Mutating a minibinder against a MazG-like protein

The target is a MazG-like family protein from Gammaproteobacteria, possibly a single domain of it: MGLGDAAKFQFVHKSLEFKHPEKLKKHLLTEALVSTMNEMISQDEKWGSDRELSSFVWNAILVEEVGEVSKAILEKEGLREELVQVAAVALQWIENIDRNNR

The starting binder has 81 residues: PSPDETPEERARRLAYIARLDAKKAKLYNEINYILQQKKQLPGSDLSPDEKEERRDRSSDQILMLLGQYFQTRAERLRAAA

The two are predicted to dock like this:
């Protein structure tokens, strides 16, 4: 059994779990967005929702989280959680930029 | 807030912020309630088709509430600026 056959089997198996691919895509996106919202709320509780940081500081925070992504890949654990944290930081940085443009 | 903000203007602004914070909390609770109901579906006695349909409707509800959450969040951040 080659690699291509294994990929075909996994694709068919996933399709049988969800009859409609568009519903699966919506479900997956919804889960990612809720996780990101929850992380943003958690960070707001810890650090405040209206942080005023320089882009240098924001970038340092983001790069630290990306480093945790790399660590999670190497340790084969926690990748989803670290990516959610990256997403939350990026959104909060964008919010800081937009506050200063108003 | 404006350097010229009066005590009355400040009180109105803080009350508005409190209403937005309450709305955000309600939205957060509604979203997570629906998510928990969605998590109960695998253990239910519904058919696979019924589980898929309920999951899809729950996702639609959550997406609508997420839109309201982020809109309210944006209004709240503006009011505090």
């Amino acid at each position: 059994m080659g690699l291509g056959d294994a990929a075909k089997f996994q694709f068919v198996h996933k399709s049988l779990e969800f009859k409609h691919p568009e519903k699966l895509k919506k479900h997956l996106l919804t889960e990612a967005l809720v996780s990101t919202m929850n992380e943003m709320i958690s960070q707001d509780e810890k650090w405040g929702s209206d942080r005023e940081l320089s882009s240098f500081v924001w970038n340092a925070i983001l790069v630290e989280e990306v480093g945790e992504v790399s660590k999670a890949i190497l340790e084969k654990e926690g990748l989803r959680e670290e990516l959610v944290q990256v997403a939350a930081v990026a959104l909060q940085w964008i919010e800081n930029i937009d506050r200063n443009n108003r | 807030p404006s350097p010229d903000e009066t005590p009355e203007e400040r009180a109105r602004r803080l009350a508005y912020i409190a209403r937005l914070d309450a709305k955000k909390a309600k939205l957060y609770n509604e979203i997570n309630y629906i998510l928990q109901q969605k998590k109960q579906l695998p253990g239910s006695d519904l058919s696979p088709d019924e589980k898929e349909e309920r999951r899809d409707r729950s996702s639609d509800q959550i997406l609508m509430l997420l839109g309201q959450y982020f809109q309210t969040r944006a209004e709240r951040l503006r009011a505090a600026a």

Two binder helices cover a site that runs from a basic patch on the target (Lys19, Lys23, Lys26), across a largely hydrophobic stretch (Leu33, Val34, Met37, Met40, Ile41), to its acidic Asp44 and Glu95. Every structure and binding effect here is computed, and none has been measured. Each mutant is built on the best design so far, called the reference.

We begin with Tyr28Lys + Asn32Gln + Arg55Leu. Tyr28 rests on target Ile41, Asn32 hydrogen-bonds to target Asn38, and Arg55 lies against target Phe18 and His27. Carrying these mutations, the binder is predicted to bind far worse than the reference. Lys28 keeps Ile41 and pairs with target Glu45, but Gln32 and Leu55 only graze the target, and the binder shifts. Losing the hydrogen bond and the arginine's packing may be responsible.

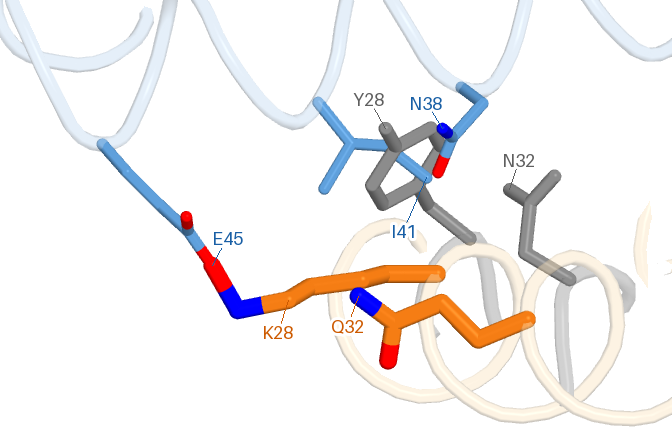
Tyr28Lys and Asn32Gln near target Asn38, Ile41 and Glu45, with the old binder overlaid on the new pose, old side chains gray, new ones orange and target residues blue. Each close-up shows one of several predicted models, with close polar atoms joined by dashes; only those that persist from model to model count as bonds in the text.

In Ser59Asn + Asp60Glu + Leu77Ile, the outgoing Ser59 touches target Lys26 and Thr30, Asp60 pairs with that lysine, and Leu77 meets target Ser49, Asp50 and Glu95. Set against the reference, this mutant is predicted to be an equivalent binder. Asn59 hydrogen-bonds to target His27, Glu60 keeps the salt bridge, and Ile77 lies on target Glu95 and Arg99. Elsewhere one salt bridge forms and another breaks, so gains and losses may cancel.

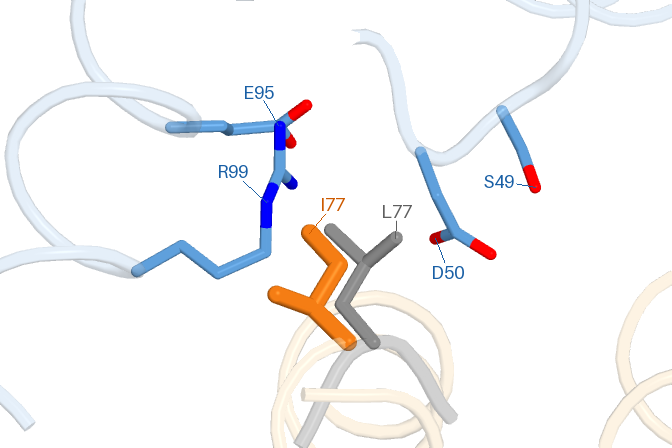
Leu77Ile with target Ser49, Asp50, Glu95 and Arg99.

Next is Tyr28Lys + Ser59Asp + Tyr69Trp. Tyr28 sits on target Ile41, Ser59 on target Lys26 and Thr30, and Tyr69 on target Met37 and Ile41. Introduced together, these mutations improve predicted binding, and the mutant becomes the reference. Lys28 now reaches Met37 as well as Ile41, Asp59 adds target His27, and Trp69 keeps the tyrosine's partners. An acid near Lys26 and a broader ring on the hydrophobic stretch both make chemical sense, though neither can be credited separately.

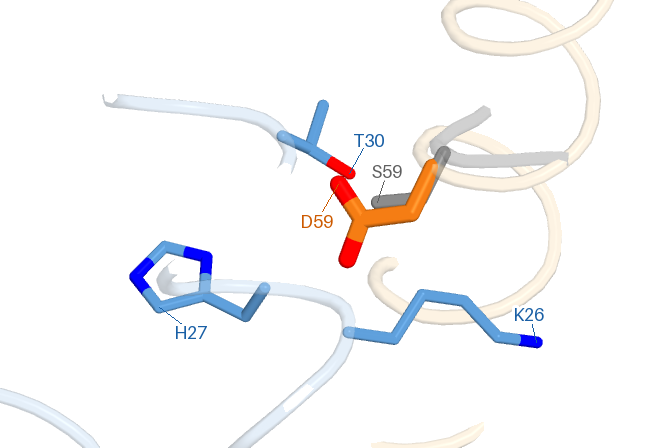
Ser59Asp with target Lys26, His27 and Thr30.

Glu52Thr + Asp59Ala + Arg73Leu replaces three charged residues. Glu52 hydrogen-bonds to the target's loop at Lys19 and His20, Asp59 lies against target Lys26, His27 and Thr30, and Arg73 forms salt bridges with target Asp44 and Glu95. The predicted interface is far worse than that of the reference. No reliable pose emerges, plausibly because charge complementarity is stripped from both ends of the site at once.

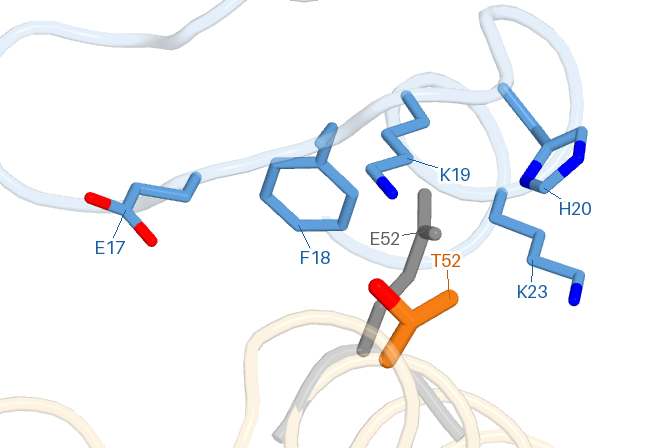
Glu52Thr overlaid on the reference pose, beside target Phe18, Lys19, His20 and Lys23.

Lys28Trp + Asp59Leu + Arg73His revisits two of those positions and changes the lysine lying on target Met37 and Ile41. The binder's modelled grip is greatly loosened, and its placement becomes uncertain. Histidine is shorter than arginine and mostly neutral, so it probably cannot bridge target Asp44 and Glu95, but the other two mutations could also contribute.

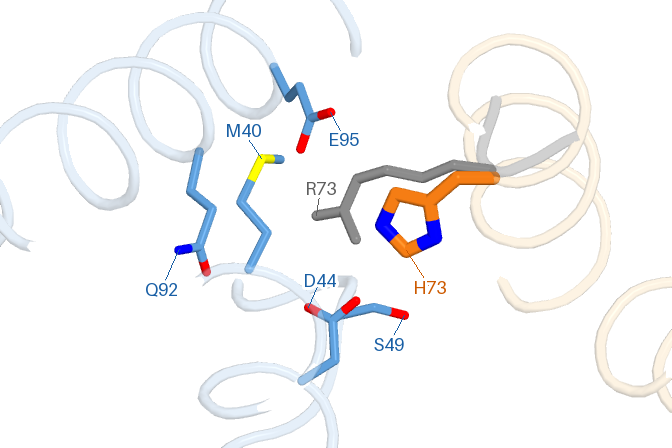
Arg73His overlaid on the reference pose, near target Met40, Asp44 and Glu95.

Glu52His alone changes the residue that hydrogen-bonds to target Lys19 and His20 and touches target Phe18 and Lys23. Relative to the reference, it makes the predicted interaction neither stronger nor weaker. His52 hydrogen-bonds to target His13 and leans on target Leu16 and Glu17, while binder Arg55 pairs with Glu17. These new partners seem to compensate for the old ones.

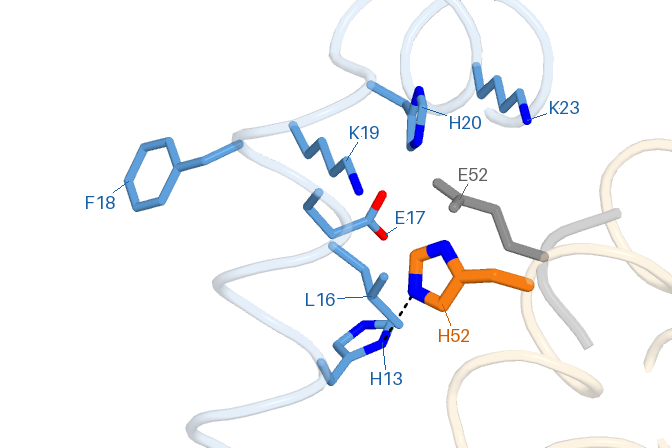
Glu52His with target His13, Leu16, Glu17, Lys19 and His20.

Glu52Ser + Trp69Val + Phe70Ile changes that same glutamate, the tryptophan on target Met37 and Ile41, and the phenylalanine on target Met40. With these mutations, the binder is expected to be severely impaired, and it finds no convincing pose. Small branched side chains probably cover the methionines less well than rings do, and serine may be too short for the target's loop.

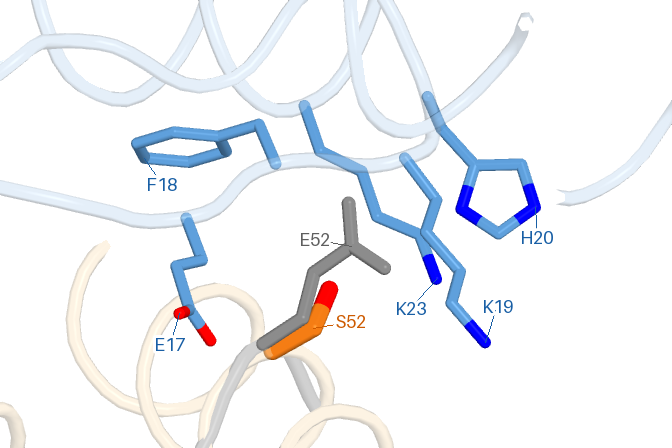
Glu52Ser overlaid on the reference pose, beside target Phe18, Lys19, His20 and Lys23.

Lys39His changes a residue in the binder's first helix that has no steady contact with the target. This mutant is a stronger predicted binder than the reference, and takes its place. His39 hydrogen-bonds to target Glu31 and rests against it, while binder Leu35 gains contact with target Val34. The compact ring may hold a hydrogen bond more steadily than a flexible lysine can.

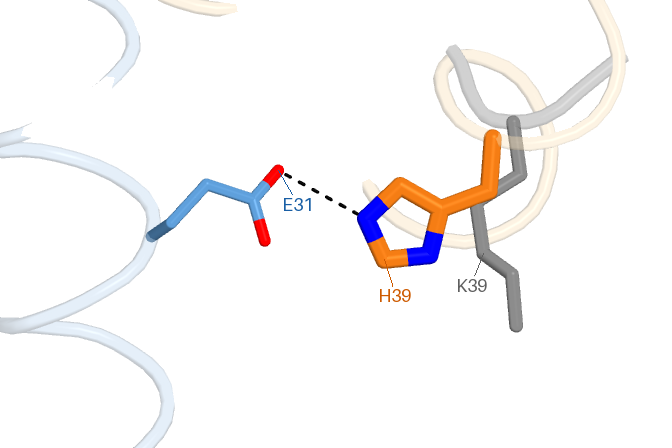
Lys39His with target Glu31.

Pro42Ala, further along that helix, also replaces a residue without a lasting target contact. The mutation has essentially no effect on predicted binding. The alanine finds no partner either, which suggests that the interface does not need the proline's rigidity.

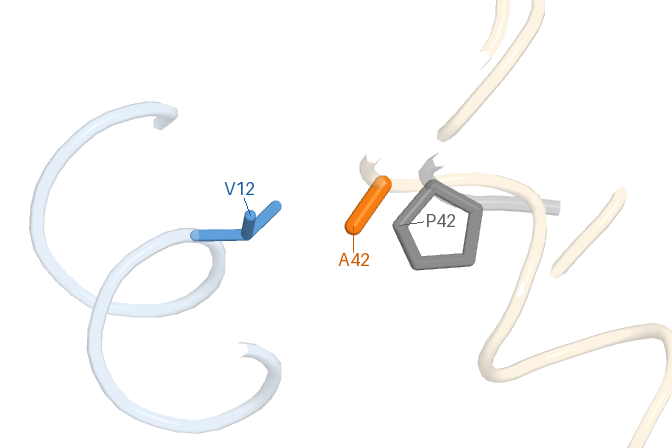
Pro42Ala with target Val12.

Gly43Ala adds a methyl group next door, where the glycine has no regular partner on the target. The computed interface is about as good as the reference's. Ala43 stays clear of the target, and although binder Pro42 now touches target Leu16, that seems to add little.

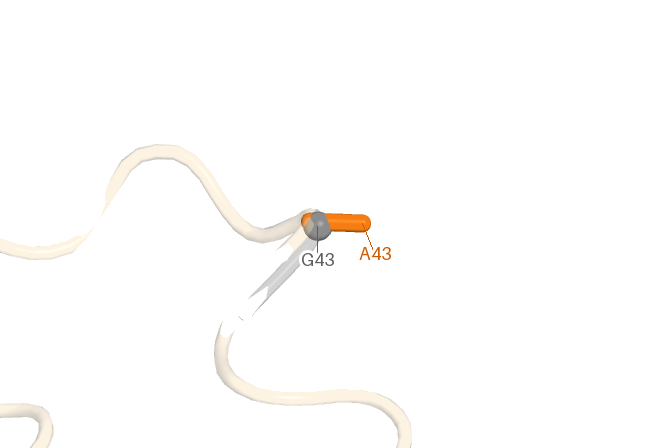
Gly43Ala, with no target residue close enough to draw.

Asp45Gly + Pro48Glu + Arg78Met changes the binder's connecting loop and both ends of its second helix, all at residues without steady target contacts. The predicted hold on the target is much weakened, with no trustworthy pose. Contacts do not explain this, so the cause may lie in the binder's own shape.

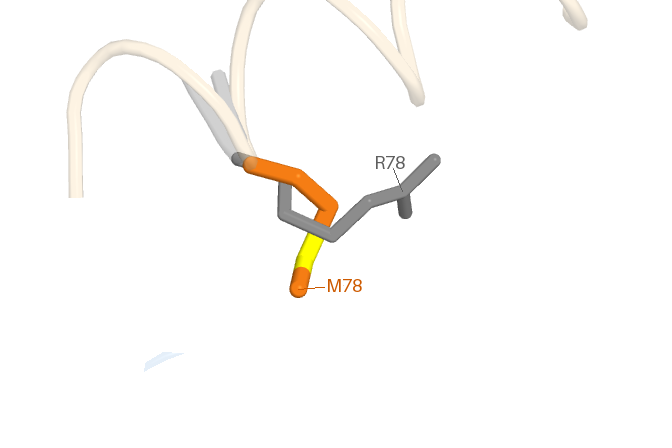
Arg78Met overlaid on the reference pose, with no target residue nearby.

Pro48Glu by itself replaces the noncontacting proline at the start of the second helix. Relative to the reference, predicted binding is about the same. Glu48 touches target Glu17, bringing like charges together, but an exposed edge can probably absorb that repulsion.

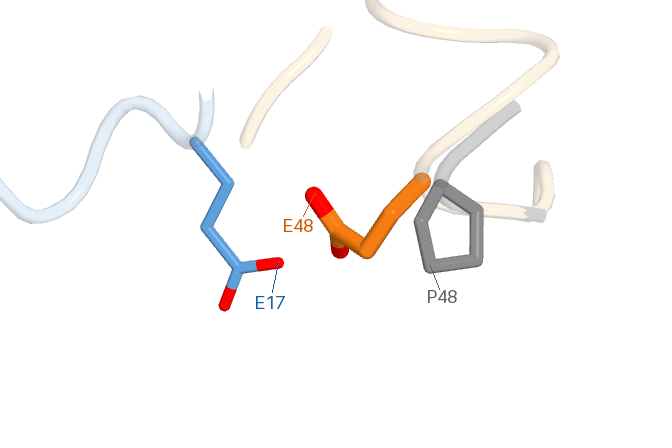
Pro48Glu with target Glu17.

In Lys38Asn + Asp59Glu + Ala81Glu, the original lysine hydrogen-bonds to target His27 and pairs with target Glu31. Asp59 fits against target Lys26, His27 and Thr30, while Ala81 just brushes target Arg102. Carrying these mutations, the binder is predicted to be badly impaired and cannot be placed with confidence. Asparagine cannot form the lysine's salt bridge, and glutamate may be too long for position 59, though the effects cannot be separated.

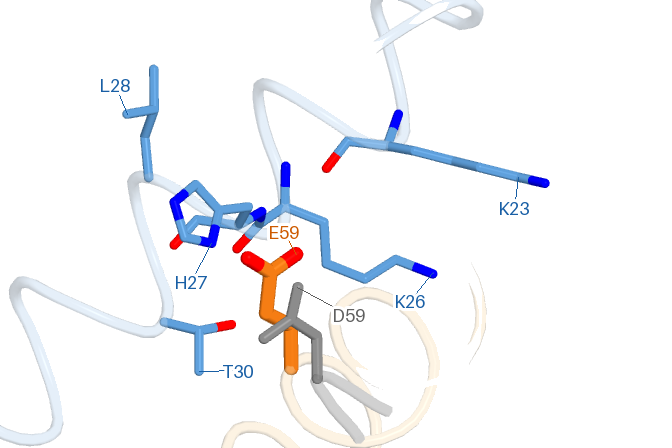
Asp59Glu overlaid on the reference pose, near target Lys26, His27 and Thr30.

Gly43Ala + Pro48Glu + Arg78Met again changes residues that make no lasting contact. Set against the reference, it is an equivalent binder in the model. Glu48 sits near target Glu17, and the other two stay off the target. Since Pro48Glu and Arg78Met are tolerated together here, suspicion for the earlier large loss falls on Asp45Gly, which may make the loop too flexible.

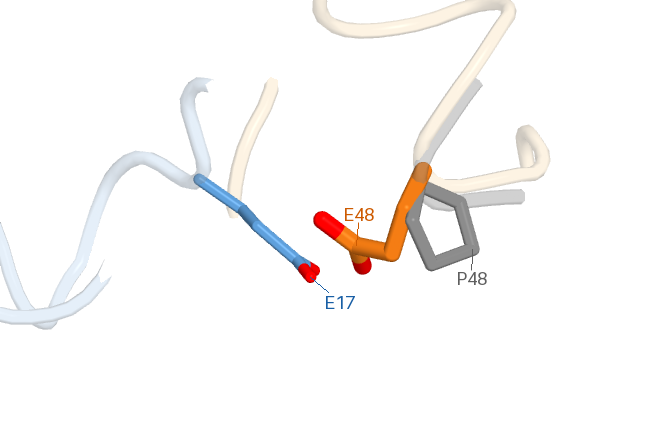
Pro48Glu beside target Glu17.

Tyr16Arg + Gln40Ala + Pro48Glu combines the proline mutation with two in the first helix, where neither original residue engages the target. Together they leave predicted binding about where it was. Arg16 and Ala40 gain no partners, and Glu48 again approaches target Glu17, apparently at little cost.

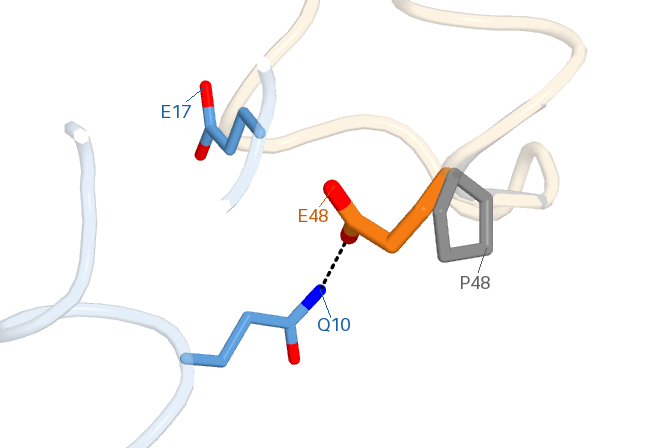
Pro48Glu with target Gln10 and Glu17.

Arg78Met alone removes a charge near the binder's C-terminus that has no steady target partner. The predicted interface is roughly equal to the reference's. Methionine makes no contact either, consistent with a position outside the interface.

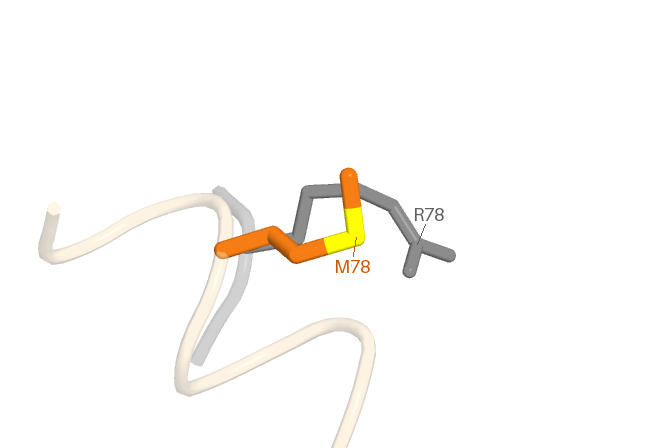
Arg78Met, with no target residue close enough to draw.

Leu66Tyr changes the middle of the second helix, where leucine nestles among target Leu33, Val34 and Met37. The binder's modelled grip is drastically loosened, and no dependable pose remains. Here a single mutation is responsible. Tyrosine's rigid ring and polar hydroxyl are probably too much for a snug hydrophobic spot.

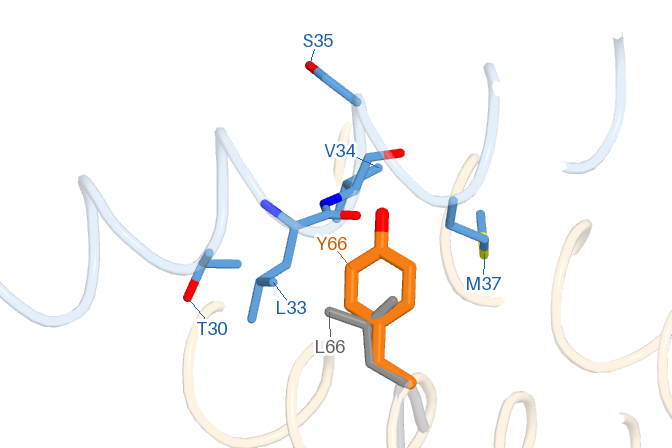
Leu66Tyr overlaid on the reference pose, near target Leu33, Val34 and Met37.

Pro48Glu + Arg57Gln + Ala74Gly alters three second-helix residues with no persistent target contacts. Relative to the reference, the predicted interaction is neither stronger nor weaker. Glu48 lies near target Glu17, while Gln57 and Gly74 touch nothing on the target, which probably explains the tolerance.

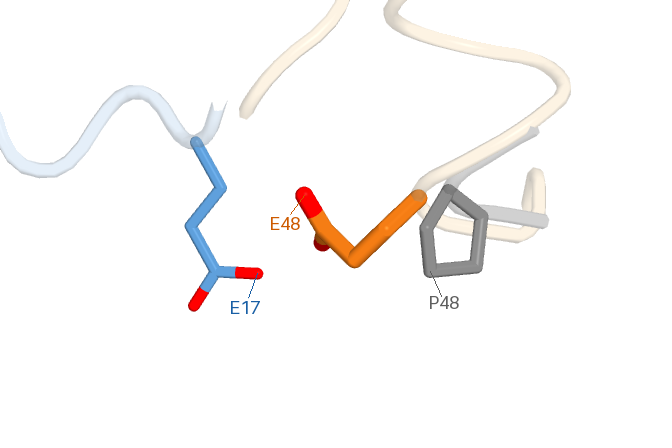
Pro48Glu next to target Glu17.

In Asn32Phe + Leu77Glu + Ala81Leu, the asparagine being replaced hydrogen-bonds to target Asn38, the leucine lies on target Ser49 and Asp50, and the alanine skims target Arg102. This mutant is predicted to bind far worse than the reference, with no settled pose. Phenylalanine cannot keep the hydrogen bond, and Glu77 would bring an acid close to Asp50. Either could contribute.

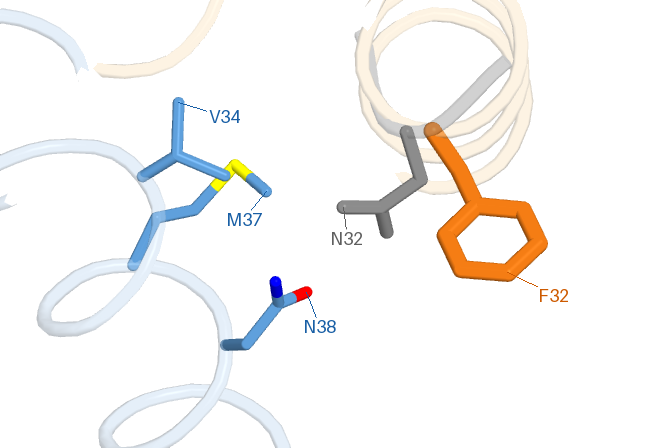
Asn32Phe overlaid on the reference pose, near target Val34, Met37 and Asn38.

The best design overall carries Tyr28Lys + Lys39His + Ser59Asp + Tyr69Trp, and has a confidently modelled interface and better predicted binding than the start: PSPDETPEERARRLAYIARLDAKKAKLKNEINYILQQKHQLPGSDLSPDEKEERRDRSDDQILMLLGQWFQTRAERLRAAA

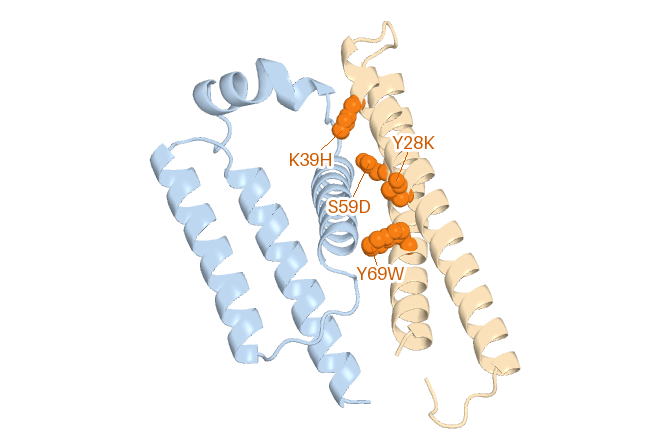
The final complex, with the target pale blue, the binder pale orange and side chains that differ from the start as orange spheres.

The predictions favor a closely fitted hydrophobic center. Binder Ile31, Leu35, Ile62, Leu63 and Leu66 cover the target from Thr30 to Met37, and position 66 prefers leucine to tyrosine. Beside them, the best design uses aromatic rings at 69 and 70 and the long side chain of Lys28 to cover target Met37, Met40 and Ile41.

Around that center, they favor matched polar partners. Binder Asp49, Glu53, Asp56 and Asp60 pair with target Lys19, Lys23 and Lys26, while binder Arg73 bridges target Asp44 and Glu95. Binder Lys38 and His39 both engage target Glu31, with the histidine giving the one gain traced to a single mutation, and binder Asn32 hydrogen-bonds to target Asn38. Glutamate or histidine serves at binder position 52, and small polar residues appear to suit 59, with aspartate in the best design.

Besides Leu66Tyr, the predictions argue against combinations that remove the binder's Arg73, Lys38, Asn32 or paired aromatic rings, or put glycine at 45, though none of those changes is tested alone. Mutations at peripheral binder positions such as 42, 43, 48 and 78 can be tolerated, but bring no predicted gain.